The target was a tetratricopeptide repeat-containing protein from Rickettsia.

Target sequence: MPNSYLEKAITVVNLNKHKEAKENFNLALKYKPNLIVEYEAIINALRKLGNNLRANEFEEKLKILKNYL

Starting binder sequence: SSDASVKFLEKMKEKIVKELEKIAESGDYKRAIKIIVLAVEVIVEIILKLRSSGKDVDKLIKKFFDLVETLLDLYDKFQKEEEEEAAEEAEES

In silico complex, binder last:
């Protein structure tokens, strides 16, 4: 069982359960209001390094989350 | 002297990790996460400066890369723990 609302949301997106995904993304942001800003800072830093593989991991989650806002 | 800088960085890495874990154990995950994000940004700028220096600092750069990866692993850990703590507090109220 996933231990975080962000991971739960991404899991149910992959199962096409979009209502549950939205509910879990909203809970993730409720408990972690700085999540988007933190991910953006980390993505920018990794892109500067040229670590695009790691940057893509963070960016993909952020893009999925933004589709449900 | 290059070896000395590498050994110093390993000791600094151990100290940073211990201090962040202390902050997280006290429940102040927001502060620990803020410190991690700022540290990653600063360390990336250090790596870029070292790359542009024209000096033989490849071993030092590798150690700074290792530190960035360690900090990102702690970020993932503390982010999950913060969310779990907040959710548990909500259930108790």
């Amino acid at each position: 069982m996933p231990n975080s609302y962000l991971e739960k949301a991404i899991t149910v997106v992959n199962l096409n359960k979009h209502k549950e995904a939205k509910e879990n993304f909203n809970l993730a942001l409720k408990y972690k209001p700085n999540l988007i800003v933190e991910y953006e800072a980390i993505i920018n830093a990794l892109r500067k390094l040229g670590n695009n593989l790691r940057a893509n991991e963070f960016e993909e989650k952020l893009k999925i989350l933004k589709n449900y806002l | 002297s290059s070896d000395a800088s590498v050994k110093f960085l390993e000791k600094m890495k151990e100290k940073i990790v211990k201090e962040l874990e202390k902050i997280a154990e006290s429940g102040d995950y927001k502060r620990a996460i803020k410190i991690i994000v700022l540290a990653v940004e600063v360390i990336v700028e250090i790596i870029l400066k070292l790359r542009s220096s024209g000096k033989d600092v490849d071993k030092l750069i590798k150690k700074f890369f290792d530190l960035v990866e360690t900090l990102l692993d702690l970020y993932d850990k503390f982010q999950k723990e913060e969310e779990e703590e907040a959710a548990e507090e909500a259930e108790e109220s």

All structures and outcomes described here were computed, and none was measured experimentally.

## Candidate 1

The changes E41R + Q79E + E83R gave a far lower predicted affinity than the starting design. No reliable binding arrangement emerged, so only the original contacts offered clues. Binder E83 had formed a salt bridge with target K32 and hydrogen bonds with target S4 and the Y5 backbone. Binder Q79 had also rested against that lysine, while binder E41 only grazed target A41. A positive arginine facing the lysine was a plausible cause, although the changes were not tested separately.

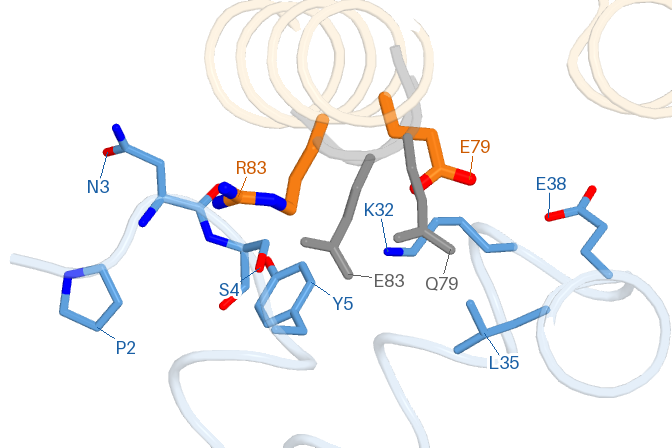
E83R and Q79E laid onto the earlier pose near target S4, Y5, K32 and E38, with old side chains gray, new ones orange and target residues blue. The close-ups each come from a single predicted structure, whose polar contacts are dashed; the text goes by what most predictions agree on, which may be fewer bonds.

## Candidate 2

With V44F + Q79V, the candidate scored below the starting design. Its position on the target was uncertain. V44, on the binder's second helix, had fitted against target A45 and L49, where a phenyl ring may have been too bulky. On the third helix, valine replaced a polar side chain beside target K32, and either change could have been responsible.

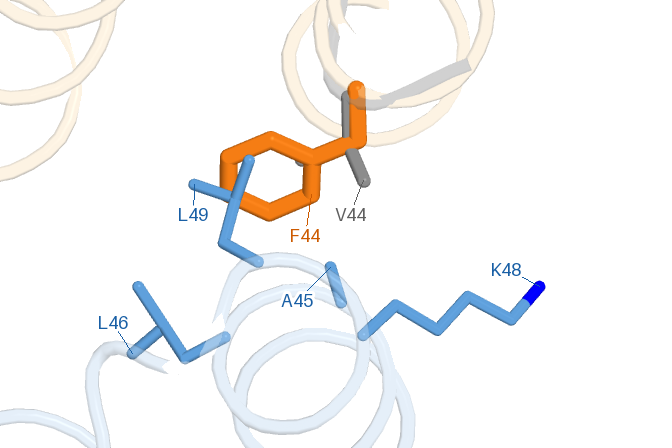
V44F superimposed on the earlier pose, with target A45, L46, K48 and L49.

## Candidate 3

V44T + D76E made a better predicted binder, which became the working design. Threonine, about the size of valine, kept the contacts with target A45 and L49 and also met K48. Binder D76 had scarcely reached target R54 and F58, whereas the longer glutamate formed a salt bridge with the arginine and lay against the ring. Elsewhere, binder Q79 gained a hydrogen bond to target E38, and binder I33 lost contact with that residue. The acid's longer reach was a reasonable explanation, but its effect could not be separated from that of threonine.

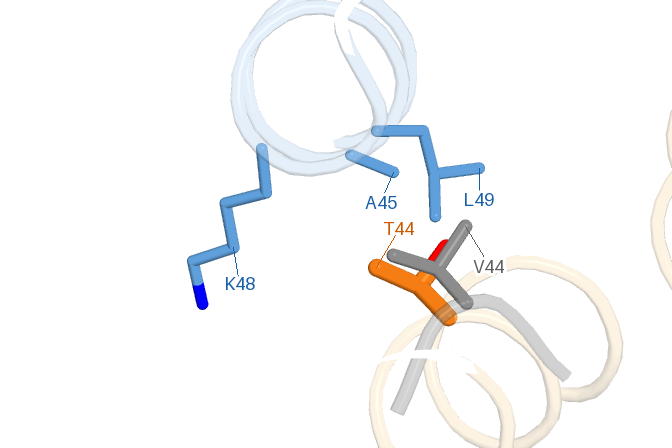
V44T beside target A45, K48 and L49.

## Candidate 4

V40I left predicted affinity essentially unchanged and was not kept. Valine and isoleucine alike only brushed target A45 from the second helix, so the added methyl group apparently found little to bury. Binder L72 picked up a contact with target F58, without evident benefit.

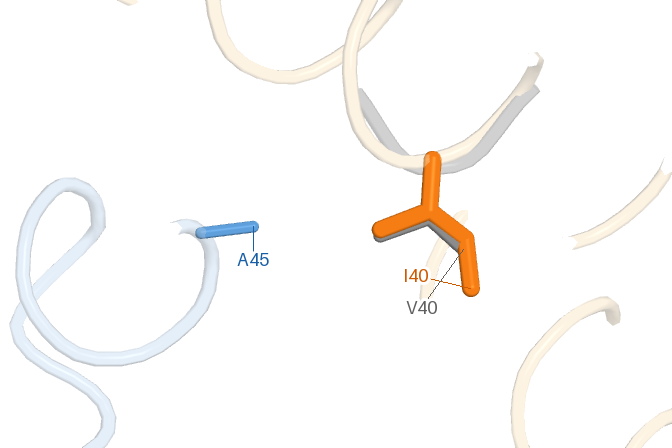
V40I opposite target A45.

## Candidate 5

The single change I47M scored far below the working design. Binder I47 had pressed against target L49, a leucine also contacted by binder T44 and F65, and the methionine variant could not be placed with confidence. Both side chains are hydrophobic, which suggested that shape mattered here: a branched, relatively rigid isoleucine may have supported packing that a longer, flexible chain could not.

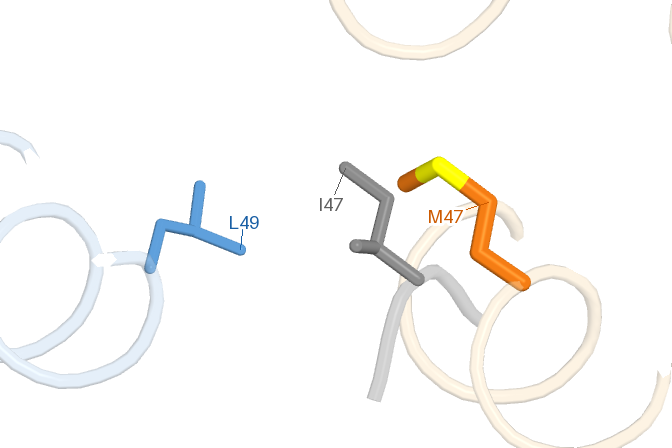
I47M overlaid on the earlier pose next to target L49.

## Candidate 6

R51M + E69S + E83V produced a far poorer predicted binder. No dependable model of the complex was obtained. In the working design, binder R51 had hydrogen-bonded to the backbone of target L49, and binder E69 had engaged target N51 and R54. Binder E83 had paired with target K32 and bonded to the backbone of Y5 and L6. Every change removed a charged group that had a polar partner, so the loss could not be assigned to any one of them.

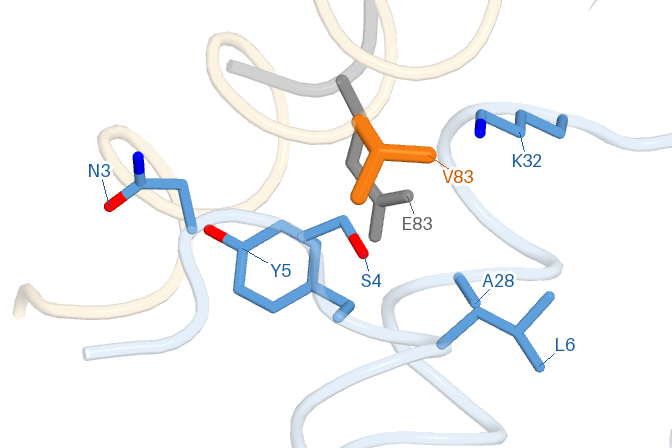
E83V placed on the earlier pose among target S4, Y5, L6 and K32.

## Candidate 7

Predicted affinity was higher with V37I + E69D + K80A, and all three changes entered the working design. Binder V37 had been touching target E38, and the larger isoleucine reached target I42 as well. Binder D69 gave up the hydrogen bond to target N51, but kept the salt bridge to R54 and added a backbone hydrogen bond with it. Binder K80 had lain at the fringe of target E7 and K32, where alanine made no lasting contact. Fuller hydrophobic packing, a better-placed acid or less positive charge near the target lysine could each have helped.

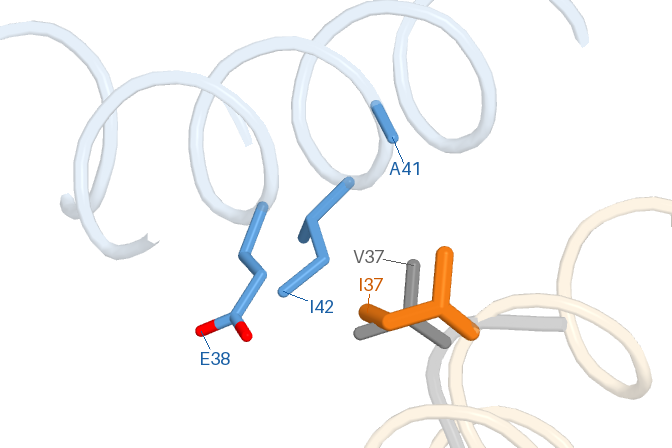
V37I with target E38, A41 and I42.

## Candidate 8

E41M scored level with the working design and was set aside. The binder's glutamate had only skimmed target A41, and methionine found no consistent partner. A more hydrophobic side chain seemed to offer nothing where it had no surface to cover.

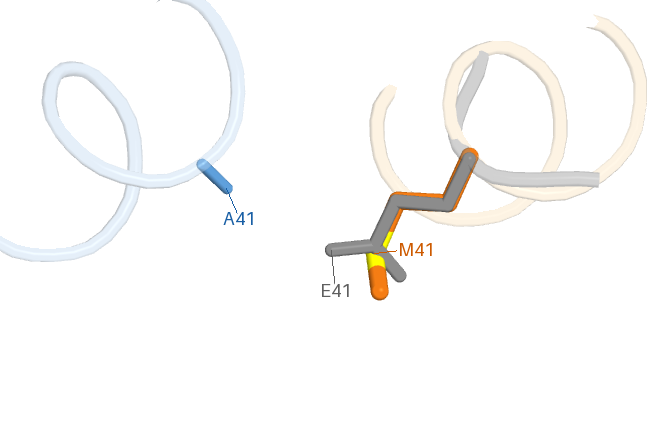
E41M near target A41.

## Candidate 9

Q79S raised predicted affinity and was carried forward. The glutamine on the third helix had leaned on target K32 and hydrogen-bonded to target E38. Serine instead formed a hydrogen bond with K32 itself, while binder I37 lost its contact with E38. Because this change came alone, the gain belonged to it. A short hydroxyl side chain probably suited the lysine well and had less flexibility to lose on binding.

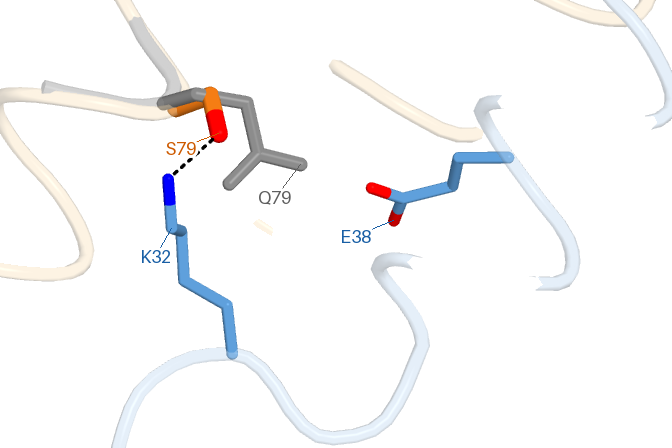
Q79S with target K32 and E38.

## Candidate 10

V40I, applied to the updated working design, again made no appreciable difference to predicted affinity. Either side chain remained at the very edge of contact with target A45. The intervening changes had apparently created no new role for this position, and valine stayed.

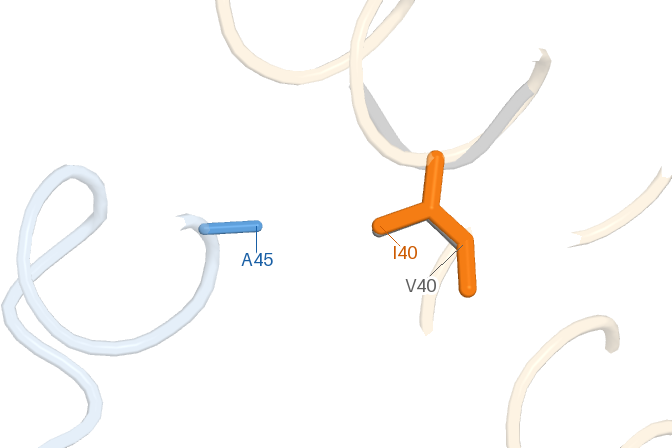
V40I and the neighboring target residue A45.

## Candidate 11

The candidate carrying Y75W + E82D was a poorer predicted binder. Binder Y75 had nestled among target E38, Y39, I42 and F58 while hydrogen-bonding to E38. Tryptophan preserved the bond and most of the packing, though not the packing against E38. Binder L72 also lost target L46, and binder S79 lost its hydrogen bond to target K32, which suggested that the larger ring had unsettled neighboring contacts. Binder position 82 was peripheral before and after, but a contribution from it could not be excluded.

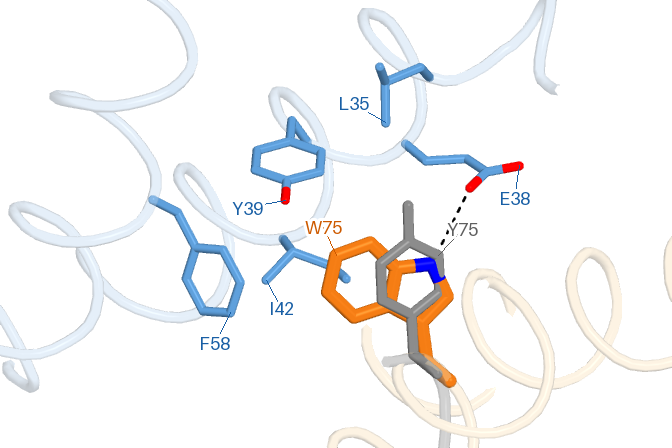
Y75W among target L35, E38, Y39, I42 and F58.

## Candidate 12

For Y75L + E83R, predicted affinity was far lower than for the working design. The modelling gave no trustworthy placement. Leucine lacked both the ring and the hydroxyl with which binder Y75 had engaged the target, and arginine reversed the charge facing target K32. E83R had now appeared in two heavy losses, although each time alongside other changes.

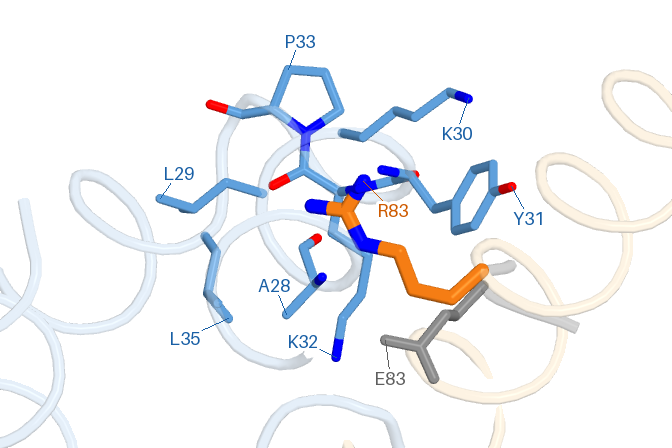
E83R mapped onto the earlier pose near target A28, Y31, K32 and L35.

## Candidate 13

R31K was neither a better nor a poorer predicted binder, and it was not adopted. Neither residue at this second-helix position made steady contact with the target. The result was consistent with an exchange that preserved charge outside the interface.

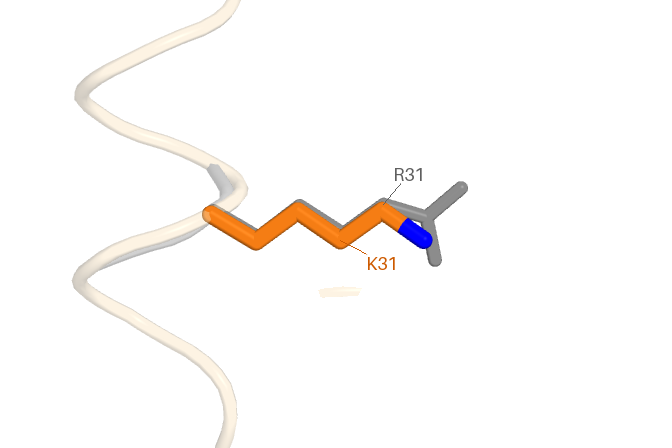
R31K on the binder, with no target residue near enough to be drawn.

## Candidate 14

E83W + A86Q scored far below the working design. Tryptophan spread across target S4, Y5, L6, A28, K32 and L35, but the salt bridge to K32 and the hydrogen bond to the Y5 backbone were gone. Binder Q86 still touched target Y31, although binder A87 no longer did. Neither the broader contact nor a new salt bridge from binder E82 to target K32 compensated. The glutamate's polar interactions were probably worth more than added bulk, though the glutamine may have shared the blame.

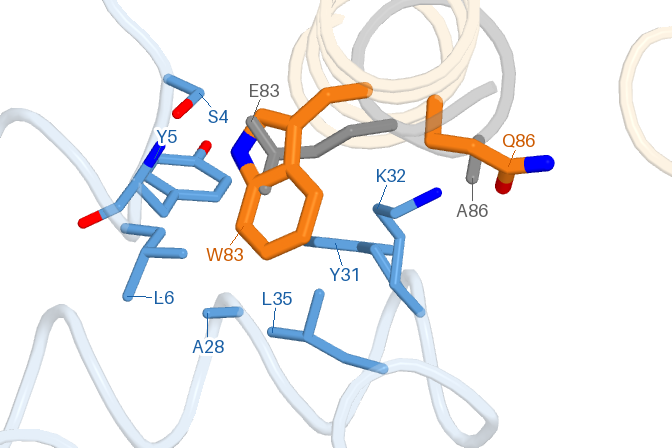
E83W and A86Q with target S4, Y5, L6, Y31 and K32.

## Candidate 15

Combining D69E + A80P + A86K gave a far poorer predicted binder. Glutamate at binder position 69 kept the salt bridge to target R54, and proline touched target K32, but lysine lost the contact that A86 had made with target Y31. The binder shifted: R51 lost its bond to the target L49 backbone, and E83 lost target S4 and its bond to the Y5 backbone. Binder I37 regained target E38. Proline cannot donate a helical hydrogen bond and may have distorted the third helix, though its effect was not isolated.

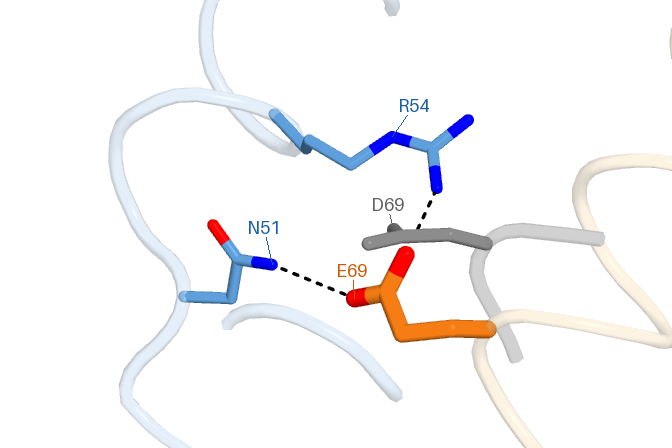
D69E beside target N51 and R54.

## Candidate 16

Predicted affinity was lower after K30E + S79E + A86E. Binder E79 lay against target K32 and made a backbone hydrogen bond with it, but also brought a negative charge close to target E38. That repulsion was a plausible cost, in keeping with the poor result of candidate 1, which also carried E79. Binder E86 retained contact with target Y31 while binder A90 lost it, and binder position 30 stayed marginal.

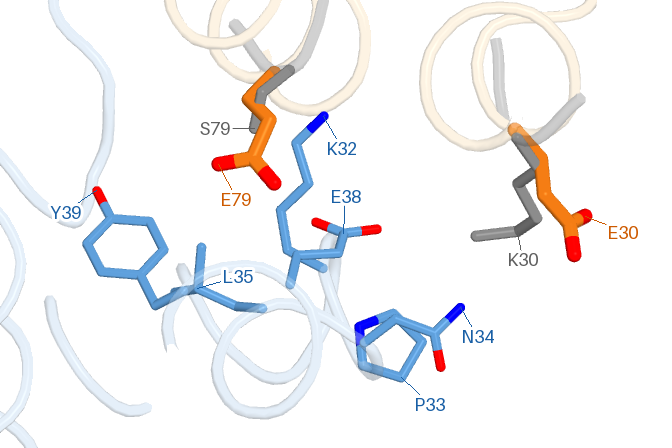
S79E and K30E with target K32, P33, N34 and E38.

## Candidate 17

K18P + L48N scored about the same as the working design, which was retained. Binder L48 had rested against target K48, and asparagine hydrogen-bonded to that residue's backbone instead, perhaps an even trade. Binder I37 regained contact with target E38, while binder E82 came close to the same acid. Position 18, on the binder's first helix, had no lasting target contact, and the neutral result did not establish that proline there would be harmless to folding.

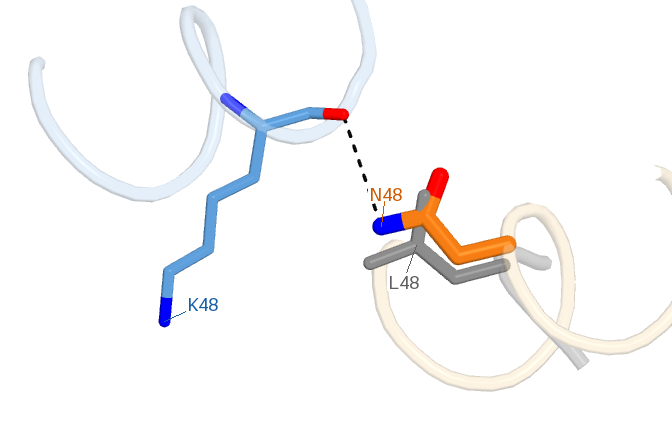
L48N next to target K48.

## Candidate 18

With V68I, predicted affinity stayed about where it was, and the change was dropped. The valine on the binder's third helix had sat against target L49, whereas isoleucine only grazed it. The larger side chain brought no closer fit, and the looser contact appeared to cost little.

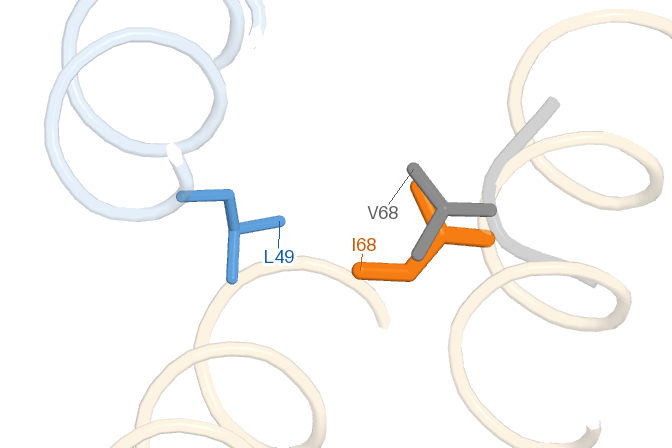
V68I next to target L49.

## What the predictions favored

The best design was candidate 9, which carried V37I + V44T + E69D + D76E + Q79S + K80A. Its predicted affinity was far higher than that of the starting design, and its interface was modelled with confidence.

Final binder sequence: SSDASVKFLEKMKEKIVKELEKIAESGDYKRAIKIIILAVEVITEIILKLRSSGKDVDKLIKKFFDLVDTLLDLYEKFSAEEEEEAAEEAEES

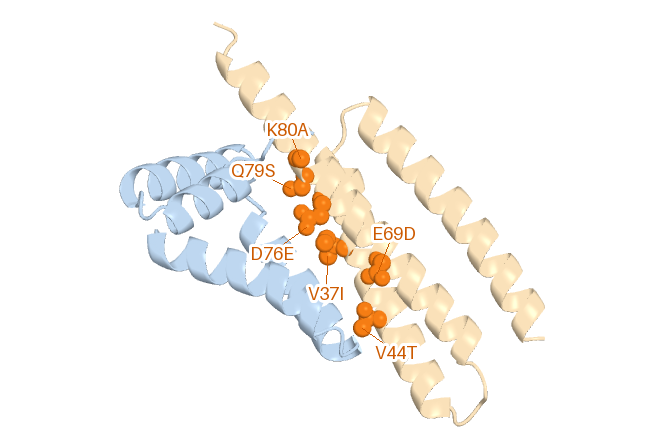
The whole final complex, with the target pale blue, the binder pale orange and the side chains that differ from the start as orange spheres.

The predictions favored closely fitted side chains over the target's hydrophobic surface at I42, A45, L46, L49 and F58. The binder's second helix supplied branched residues there, I37, T44 and I47, and its third helix added F65, V68, L72 and Y75. Tyrosine suited position 75 by combining aromatic packing with a hydrogen bond to target E38. Farther along, the small binder residues A86, A87 and A90 accommodated target Y31.

Around this surface, the favored design complemented the target's positive charges. Binder D69 and D73 paired with target R54, while binder E76 lay against target F58, its earlier salt bridge absent from the final model. Binder E45 paired with target K48, and binder R51 bonded to the target L49 backbone. Target K32 was best served by serine at binder position 79, the only gain traced to a single change, and by glutamate at 83, which also bonded to the target Y5 backbone.

The predictions argued most directly against methionine at binder position 47. Every candidate that replaced E83 also fared far worse, though always with other changes present. With the same caution, the results disfavored a bulky ring at 44, tryptophan or leucine at 75, glutamate or valine at 79, proline at 80 and long side chains at 86. The single changes at binder positions 31, 40, 41 and 68 formed no new contacts of their own and brought no predicted gain.